A nanobody against the kinase toxin HipA

The site on the serine/threonine-protein kinase toxin HipA poses a mixed chemical problem. A loop rich in leucine and proline offers greasy side chains interspersed with backbone groups that need polar partners, and beside it runs an exposed strand edge lined with lysines. A binder has to cover the first without stranding those polar groups, and pair with the second. Every structure here, like every gain or loss in affinity, is a computational estimate rather than a measurement.

The target sequence: MKTAYVYMHDYFAGILTETDDGYVFSYDPDYLKSENAEPVSLTLPLLDKTYKSKVLFPFFDGLIPEGWLLDIVKKNWRYEYDIRDRMSLLMVCCKDCIGAVSIQADKKEADEVYK

The starting nanobody, numbered sequentially along the chain: QVQLQESGGGLVAAGGSLRLSCAASGNISNIYATGWYRQAPGKERELVASIYSDGRTYYADSVKGRFTISRDNAKNTVYLAMASLKPEDTAVYYCAAYKAESSGNVIIIDDNGIYWGQGTQVTVSS

Computed backbone of the complex, before any changes:
Amino acid sequence: MKTAYVYMHDYFAGILTETDDGYVFSYDPDYLKSENAEPVSLTLPLLDKTYKSKVLFPFFDGLIPEGWLLDIVKKNWRYEYDIRDRMSLLMVCCKDCIGAVSIQADKKEADEVYK
Amino acid sequence: QVQLQESGGGLVAAGGSLRLSCAASGNISNIYATGWYRQAPGKERELVASIYSDGRTYYADSVKGRFTISRDNAKNTVYLAMASLKPEDTAVYYCAAYKAESSGNVIIIDDNGIYWGQGTQVTVSS
């Protein structure tokens, strides 16, 4: 079971979890109430609901580099990662994504500053 | 399997209006959301507006106040009314939909992911 912390514009937005049966996403309740809230995609509207999917949600899967760019990332980060393990690739490749979304394995210490 | 057919695109002068239509056919039960994406040449596809089975809507900041999404359940058709069009609205507009089931507080997204239309060109001349 893997857990990723999803940030939108450096605000903690929600949690993505890989389970035996697939993927689960939920927005953080404080994020849903904030003036900075933005939905991550069509499939993940800003609702206090639990979203489940058997495959990695298309928005997150689309953040993973493809082709020769992915080969470079895999060389740099370790040969032990399985290319079929989309969750691990997401967490390695998208720590410092440019743009609205970043993926962290650990919740940022500074979350309280970004009210 | 769901088939989406867009219509209503075309060439329009800046400040003008268009209404796009997205007609759904096939196995259309459990469509949870329908939305419009757009993609200009050399740019990433972006979500413009969406409407959900409970009637809730979403609009991107770039189109708020100018675009209105609506649904006609009798015709299984979703509309995007676009007003005060700007040259930067020029793009191919894609209808997209996905199926999900709601069970209590859980939304289970269908295995087939997002269904896409073929796209309709909107060109706004300056």
């Amino acid at each position: 079971m893997k857990t990723a912390y999803v940030y939108m514009h450096d605000y903690f937005a929600g949690i993505l979890t890989e389970t035996d049966d697939g993927y689960v996403f939920s927005y953080d309740p404080d994020y849903l109430k904030s003036e900075n809230a933005e939905p991550v995609s069509l499939t993940l509207p800003l609702l206090d609901k639990t979203y489940k999917s058997k495959v990695l949600f298309p928005f997150f899967d689309g953040l993973i580099p493809e082709g020769w760019l992915l080969d470079i990332v895999k060389k740099n980060w370790r040969y032990e990662y399985d290319i079929r393990d989309r969750m691990s690739l997401l967490m390695v490749c998208c720590k410092d994504c440019i743009g609205a979304v970043s993926i962290q394995a650990d919740k940022k210490e500074a979350d309280e500053v970004y009210k | 399997q769901v088939q989406l057919q867009e219509s209503g695109g075309g060439l329009v002068a800046a400040g003008g209006s268009l209404r796009l239509s997205c007609a759904a056919s096939g196995n259309i039960s459990n469509i949870y959301a329908t939305g419009w994406y757009r993609q200009a040449p050399g740019k990433e596809r972006e979500l413009v507006a969406s409407i959900y089975s409970d009637g809730r809507t979403y609009y991107a900041d770039s189109v708020k106040g100018r675009f209105t999404i609506s649904r006609d359940n009798a015709k299984n058709t979703v509309y995007l009314a676009m007003a005060s069009l700007k040259p930067e609205d020029t793009a191919v507009y894609y209808c997209a939909a996905y199926k999900a089931e709601s069970s209590g507080n859980v939304i289970i997204i269908d295995d087939n992911g997002i269904y896409w239309g073929q796209g309709t060109q909107v060109t706004v001349s300056s």

At the outset, binder Y37, L47, Y52 and Y98 gather around target L42, while CDR3 residues 105 to 109 pair backbone to backbone with target T50 and K52. Each round modifies the incumbent, meaning the best design so far.

In the first round, Y52K sharply decreases the predicted affinity. The CDR2 tyrosine hydrogen-bonds to the backbone of target L42 and rests against P45, whereas the lysine variant has no reliable pose. Probably a flexible, charged chain is a poor cover for this nonpolar patch.

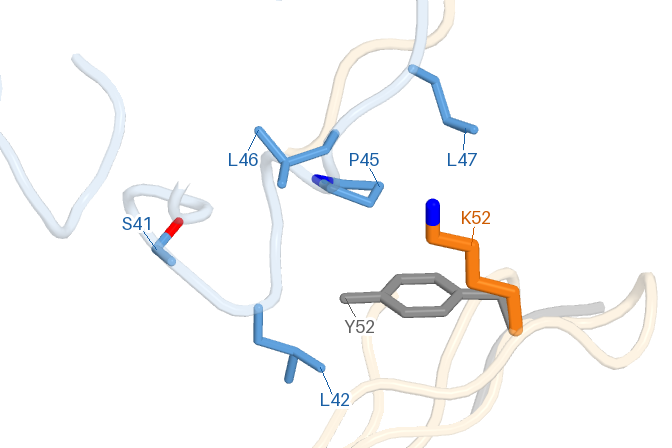
Y52K on the earlier pose near target L42 and P45, with the old side chain gray, the new one orange and target residues blue. Each close-up shows one of several predicted models, with close polar atoms joined by dashes; the discussion ignores those that don't recur across predictions.

The G35V variant is predicted to bind far less strongly than the incumbent. This CDR1 glycine only grazes target L42, and with valine the complex cannot be placed confidently. The absence of a side chain may be what leaves room for the leucine.

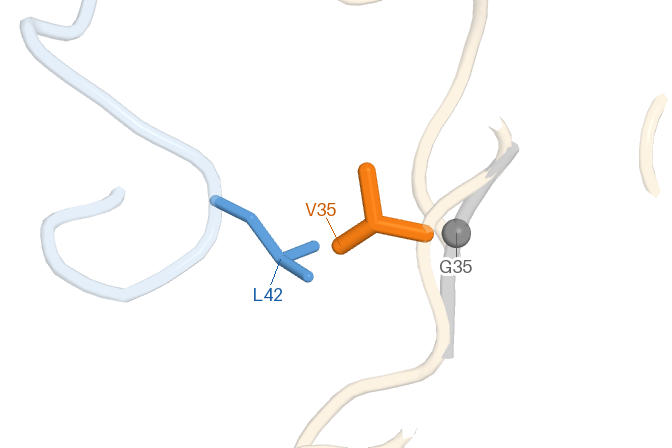
G35V on the earlier pose, beside target L42.

Once Y58F is in the sequence, expected affinity is lower. The CDR2 tyrosine lies against target P39, and phenylalanine leaves the pose uncertain. Only the hydroxyl is removed, so the ring contact alone does not explain the loss.

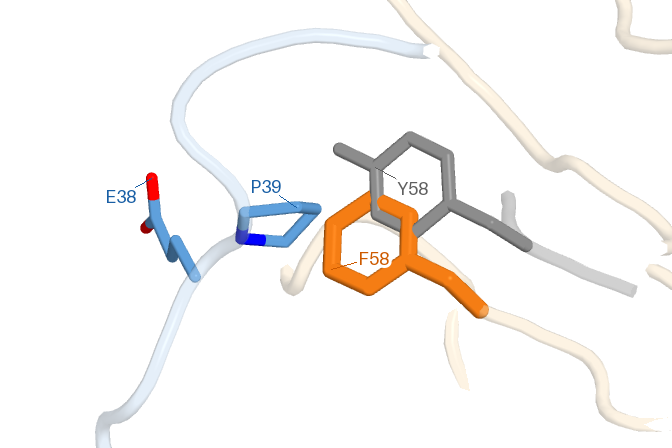
Y58F beside target E38 and P39.

Y52F seems to hurt predicted binding, though less than the lysine does. The ring could still cover target P45, but there is no hydroxyl for the L42 backbone and no dependable pose emerges. I infer that a hydrogen bond is useful from this position.

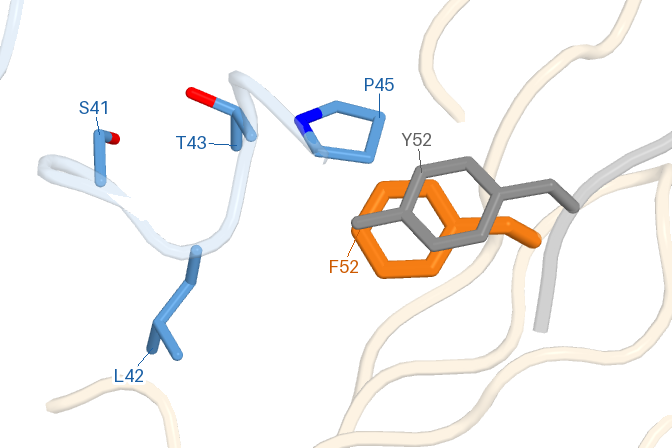
Y52F beside target L42, T43 and P45.

With G35R, modelled affinity falls steeply. A long, charged side chain replaces the glycine next to target L42, and no convincing pose remains. Crowding would account for both this and the valine.

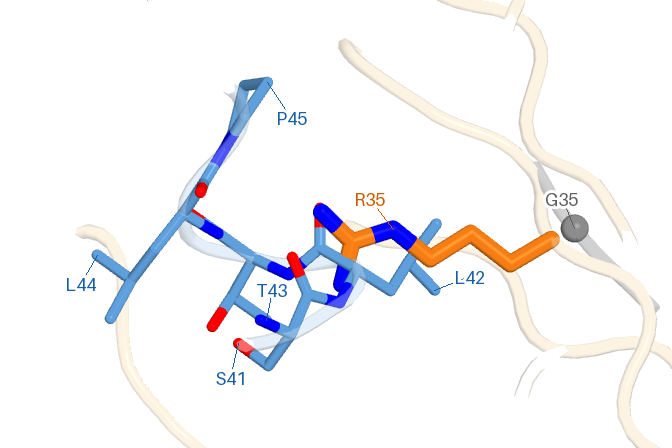
G35R on the earlier pose, near target S41 through P45.

Predicted binding by the Y58V variant trails the incumbent badly, and its placement is unresolved. A short, branched valine presumably cannot reproduce the flat face that tyrosine offers target P39.

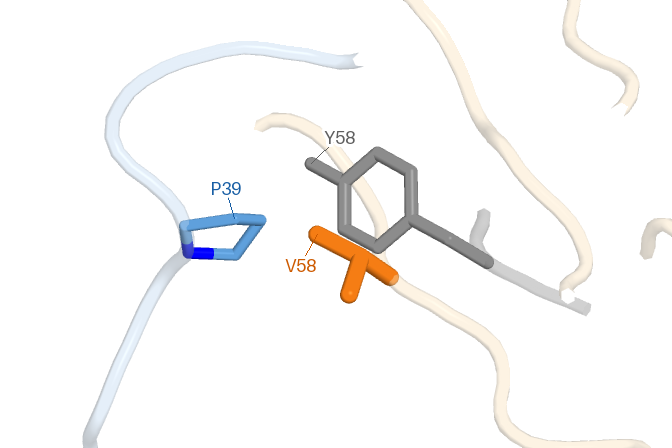
Y58V beside target P39.

The N105E swap decreases the computed affinity. N105 in CDR3 pairs with target T50 through the backbone, and the glutamate variant lacks a trustworthy pose. Since glutamate has the same backbone groups, that contact leaves the result unexplained.

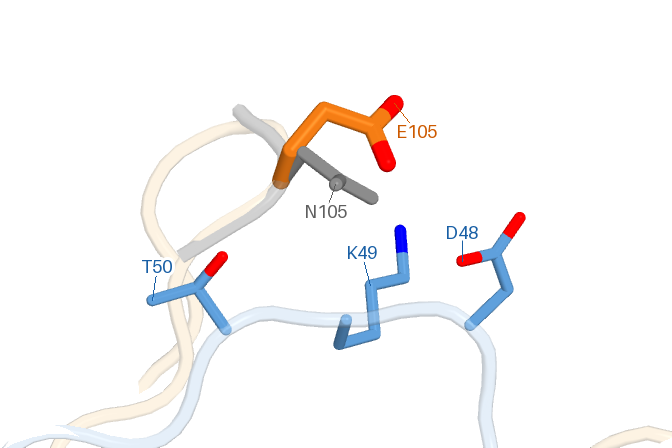
N105E beside target D48, K49 and T50.

The I108Y variant is predicted to bind more strongly and becomes the incumbent. The CDR3 isoleucine only brushes target K52, but tyrosine lies against it, and binder I109 picks up a contact with target T43. An aromatic ring is a good partner for the long hydrocarbon stem of lysine, which likely explains the gain.

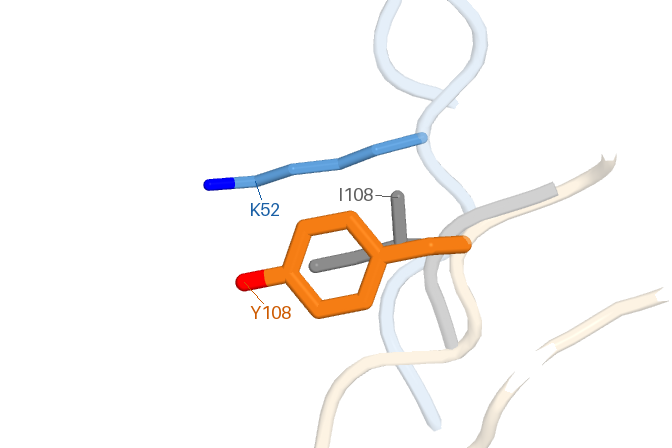
I108Y beside target K52.

Once Y98N is added, expected affinity is higher, and this swap is also kept. The CDR3 tyrosine touches target L42 and T43 and hydrogen-bonds to the T43 backbone; asparagine retains only the packing on T43. Binder I109 loses its T43 contact, while binder Y32 now meets target P45. The direct contacts do not explain an improvement, although a smaller residue may let CDR1 settle closer.

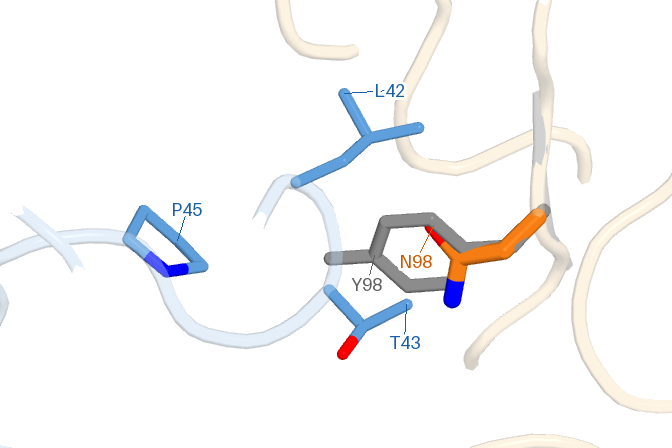
Y98N beside target L42, T43 and P45.

Y58L seems to hurt predicted binding greatly. The tyrosine's contact with target P39 gives way to an uncertain pose. Leucine, like valine, fares worse than phenylalanine, suggesting that an aromatic face matters more here than greasiness alone.

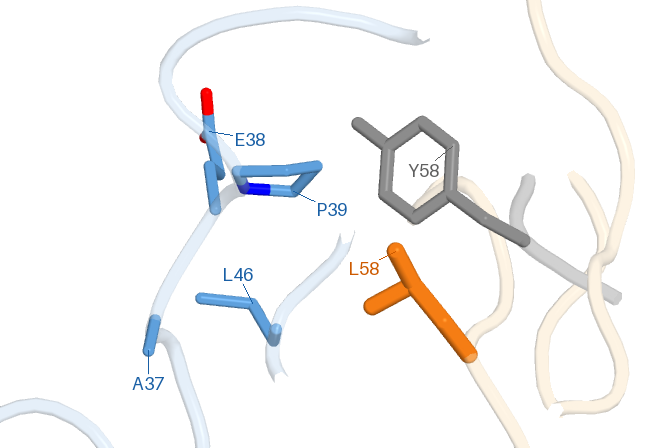
Y58L beside target A37, E38, P39 and L46.

With E101D, modelled affinity falls a long way. This CDR3 glutamate has no persistent contact with the target, yet shortening it by one methylene leaves no reliable pose. The contacts offer no explanation, though an effect on loop shape is possible.

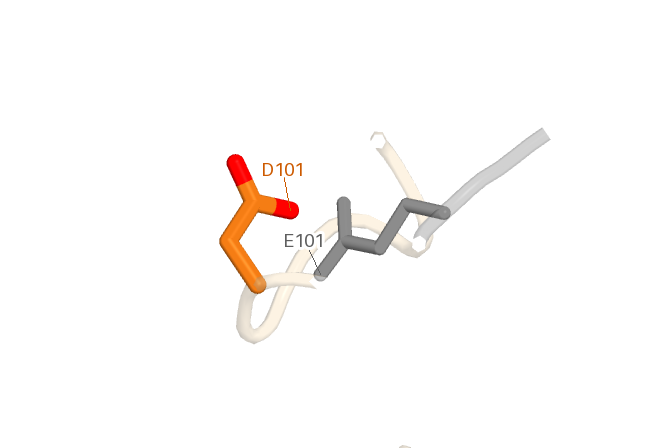
E101D on the earlier pose, with no target residue close enough to draw.

Predicted binding by the Y32P/A96L/G104L variant trails the incumbent by a wide margin, with no credible placement. In the incumbent, binder Y32 covers target P45, A96 skims target L42, and G104 makes a backbone hydrogen bond to target K49. Losing the ring, crowding the leucine or restricting a flexible glycine could each do harm, and their effects cannot be separated.

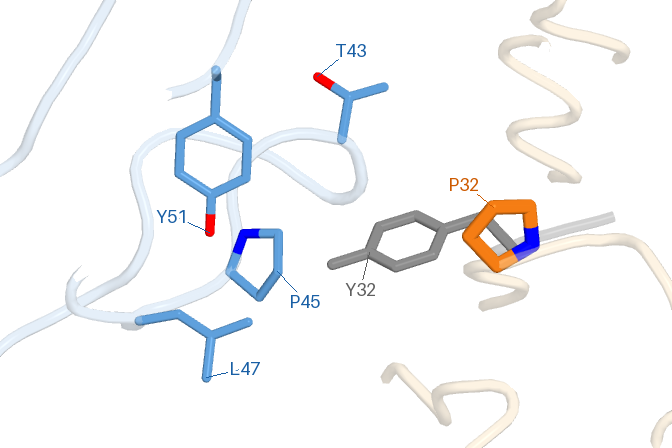
Y32P, one of the three swaps, on the earlier pose near target T43, P45, L47 and Y51.

The I109T swap greatly decreases the computed affinity. Threonine preserves the backbone pairing with target K52, adds another hydrogen bond to that backbone and touches Y51, but gives up the isoleucine's contact with target F57. Elsewhere, binder K64 bonds to the target E35 backbone and I114 meets target L42, while binder Y52 and G104 lose their hydrogen bonds to target L42 and K49. The new contacts apparently cannot repay the loss of hydrophobic packing and of those two bonds.

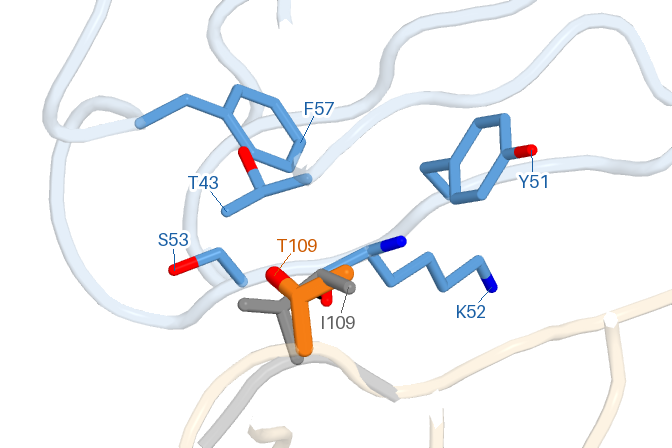
I109T beside target Y51, K52, S53 and F57.

The G35L variant is predicted to bind much less strongly than the incumbent. Once again, the glycine's light touch on target L42 is replaced by an unsettled pose. Branched, charged and larger greasy side chains all cost heavily, which points to a lack of space.

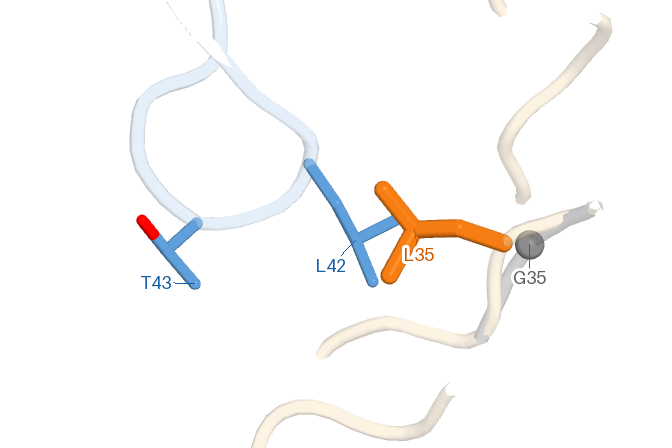
G35L on the earlier pose, beside target L42 and T43.

Once A33M is in the sequence, expected affinity is far lower. Methionine sits against target L42 just as the CDR1 alanine does, and binder Y58 gains a contact with that leucine too. Nothing in these contacts accounts for the drop, but the added bulk may strain the fit.

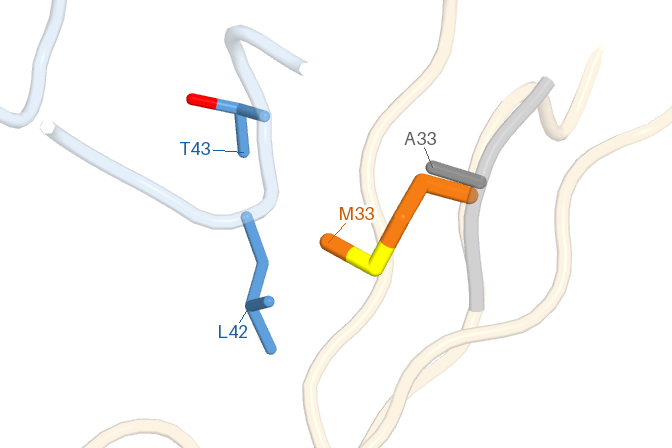
A33M beside target L42 and T43.

Y52N/V106E/N112L seems to help predicted binding, and all three swaps enter the incumbent. The pose shifts. Binder residue 52 leaves target L42 and P45 to hydrogen-bond with the L46 backbone and lie against target L47. In CDR3, E106 keeps the valine's packing on target K52 and adds a salt bridge, while L112 meets target T43, where asparagine had no lasting contact.

The neighbors adjust as well. Binder Y32 gains a hydrogen bond to the target T43 backbone and packs against target L47, and A33 moves from target L42 to P45. Binder Y37 loses a hydrogen bond to the L42 backbone, and R56 leaves target L47. A neutral hydrogen-bonding group, a complementary charge and extra nonpolar cover all make chemical sense, but no single swap can take the credit.

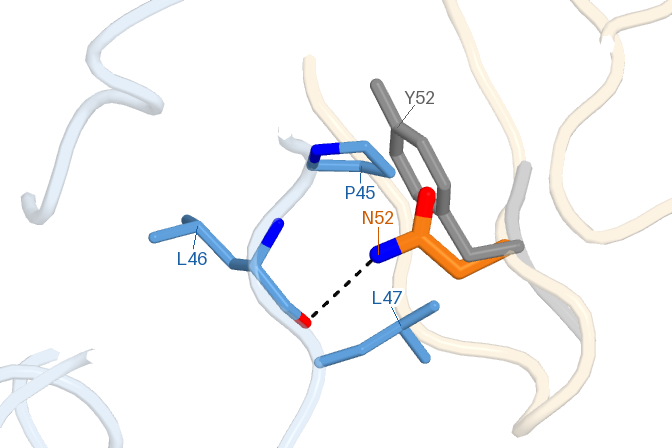
Y52N, with the old binder laid onto the new pose, beside target P45, L46 and L47.

With R56L, modelled affinity falls sharply. In the shifted pose, this CDR2 arginine hydrogen-bonds to the backbone of target L32 and S34 and packs against L32 and L46. Leucine merely grazes L46, and a new contact between binder Y32 and target Y51 does not compensate. The position seems to need both arginine's reach and its hydrogen-bond donors.

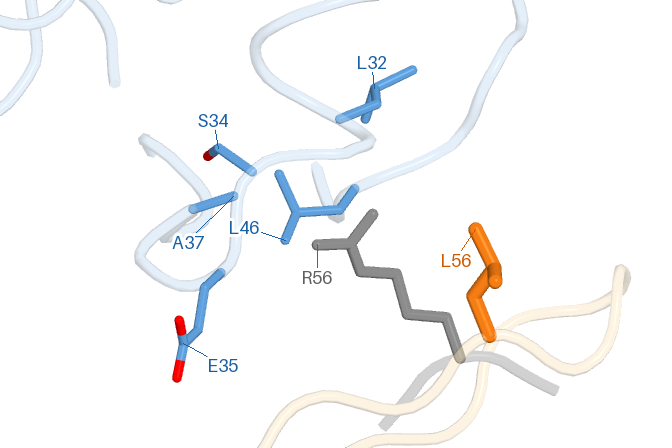
R56L beside target L32, S34 and L46.

The best design overall carries Y52N/Y98N/V106E/I108Y/N112L. It is predicted to bind far better than the starting nanobody, although confidence in its modelled interface is only moderate.

Its sequence: QVQLQESGGGLVAAGGSLRLSCAASGNISNIYATGWYRQAPGKERELVASINSDGRTYYADSVKGRFTISRDNAKNTVYLAMASLKPEDTAVYYCAANKAESSGNEIYIDDLGIYWGQGTQVTVSS

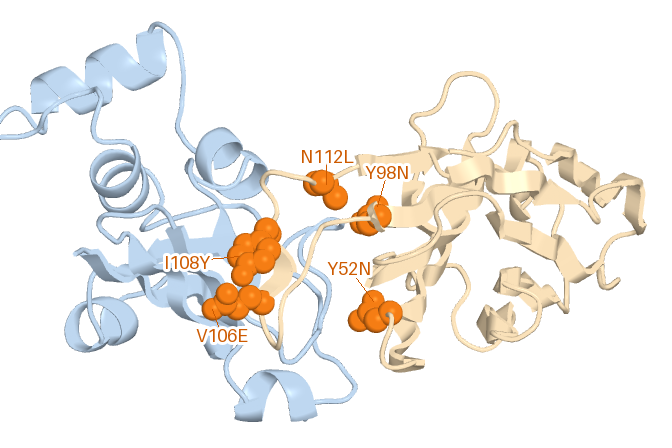
The final complex, with the target pale blue, the binder pale orange and the side chains that differ from the start as orange spheres.

Along the target's strand, the predictions favor a CDR3 that pairs its backbone with T50 and K52 through binder N105, I107 and I109. Position 109 wants a hydrophobic side chain that reaches target F57, and 108 an aromatic ring against target K52. A glutamate at 106 for that lysine and a leucine at 112 for target T43 are supported only as part of a combined swap.

Around the target's loop, the predictions favor framework Y37 and L47 cradling target L42, with little bulk nearby: glycine at binder 35, alanine at 33, and asparagine at 98, which ends up bonded to the L42 backbone. Binder Y32 covers target P45 and L47, and Y58 is preferred over target P39. Exposed target backbone is best met by an uncharged hydrogen-bonding residue at binder 52 and arginine at 56. The changes to avoid are enlarging 33 or 35, putting lysine at 52, making 109 polar, and using aliphatic residues at 56 or 58. Binder E101 and N105 are also best left alone, even though their contacts do not show why.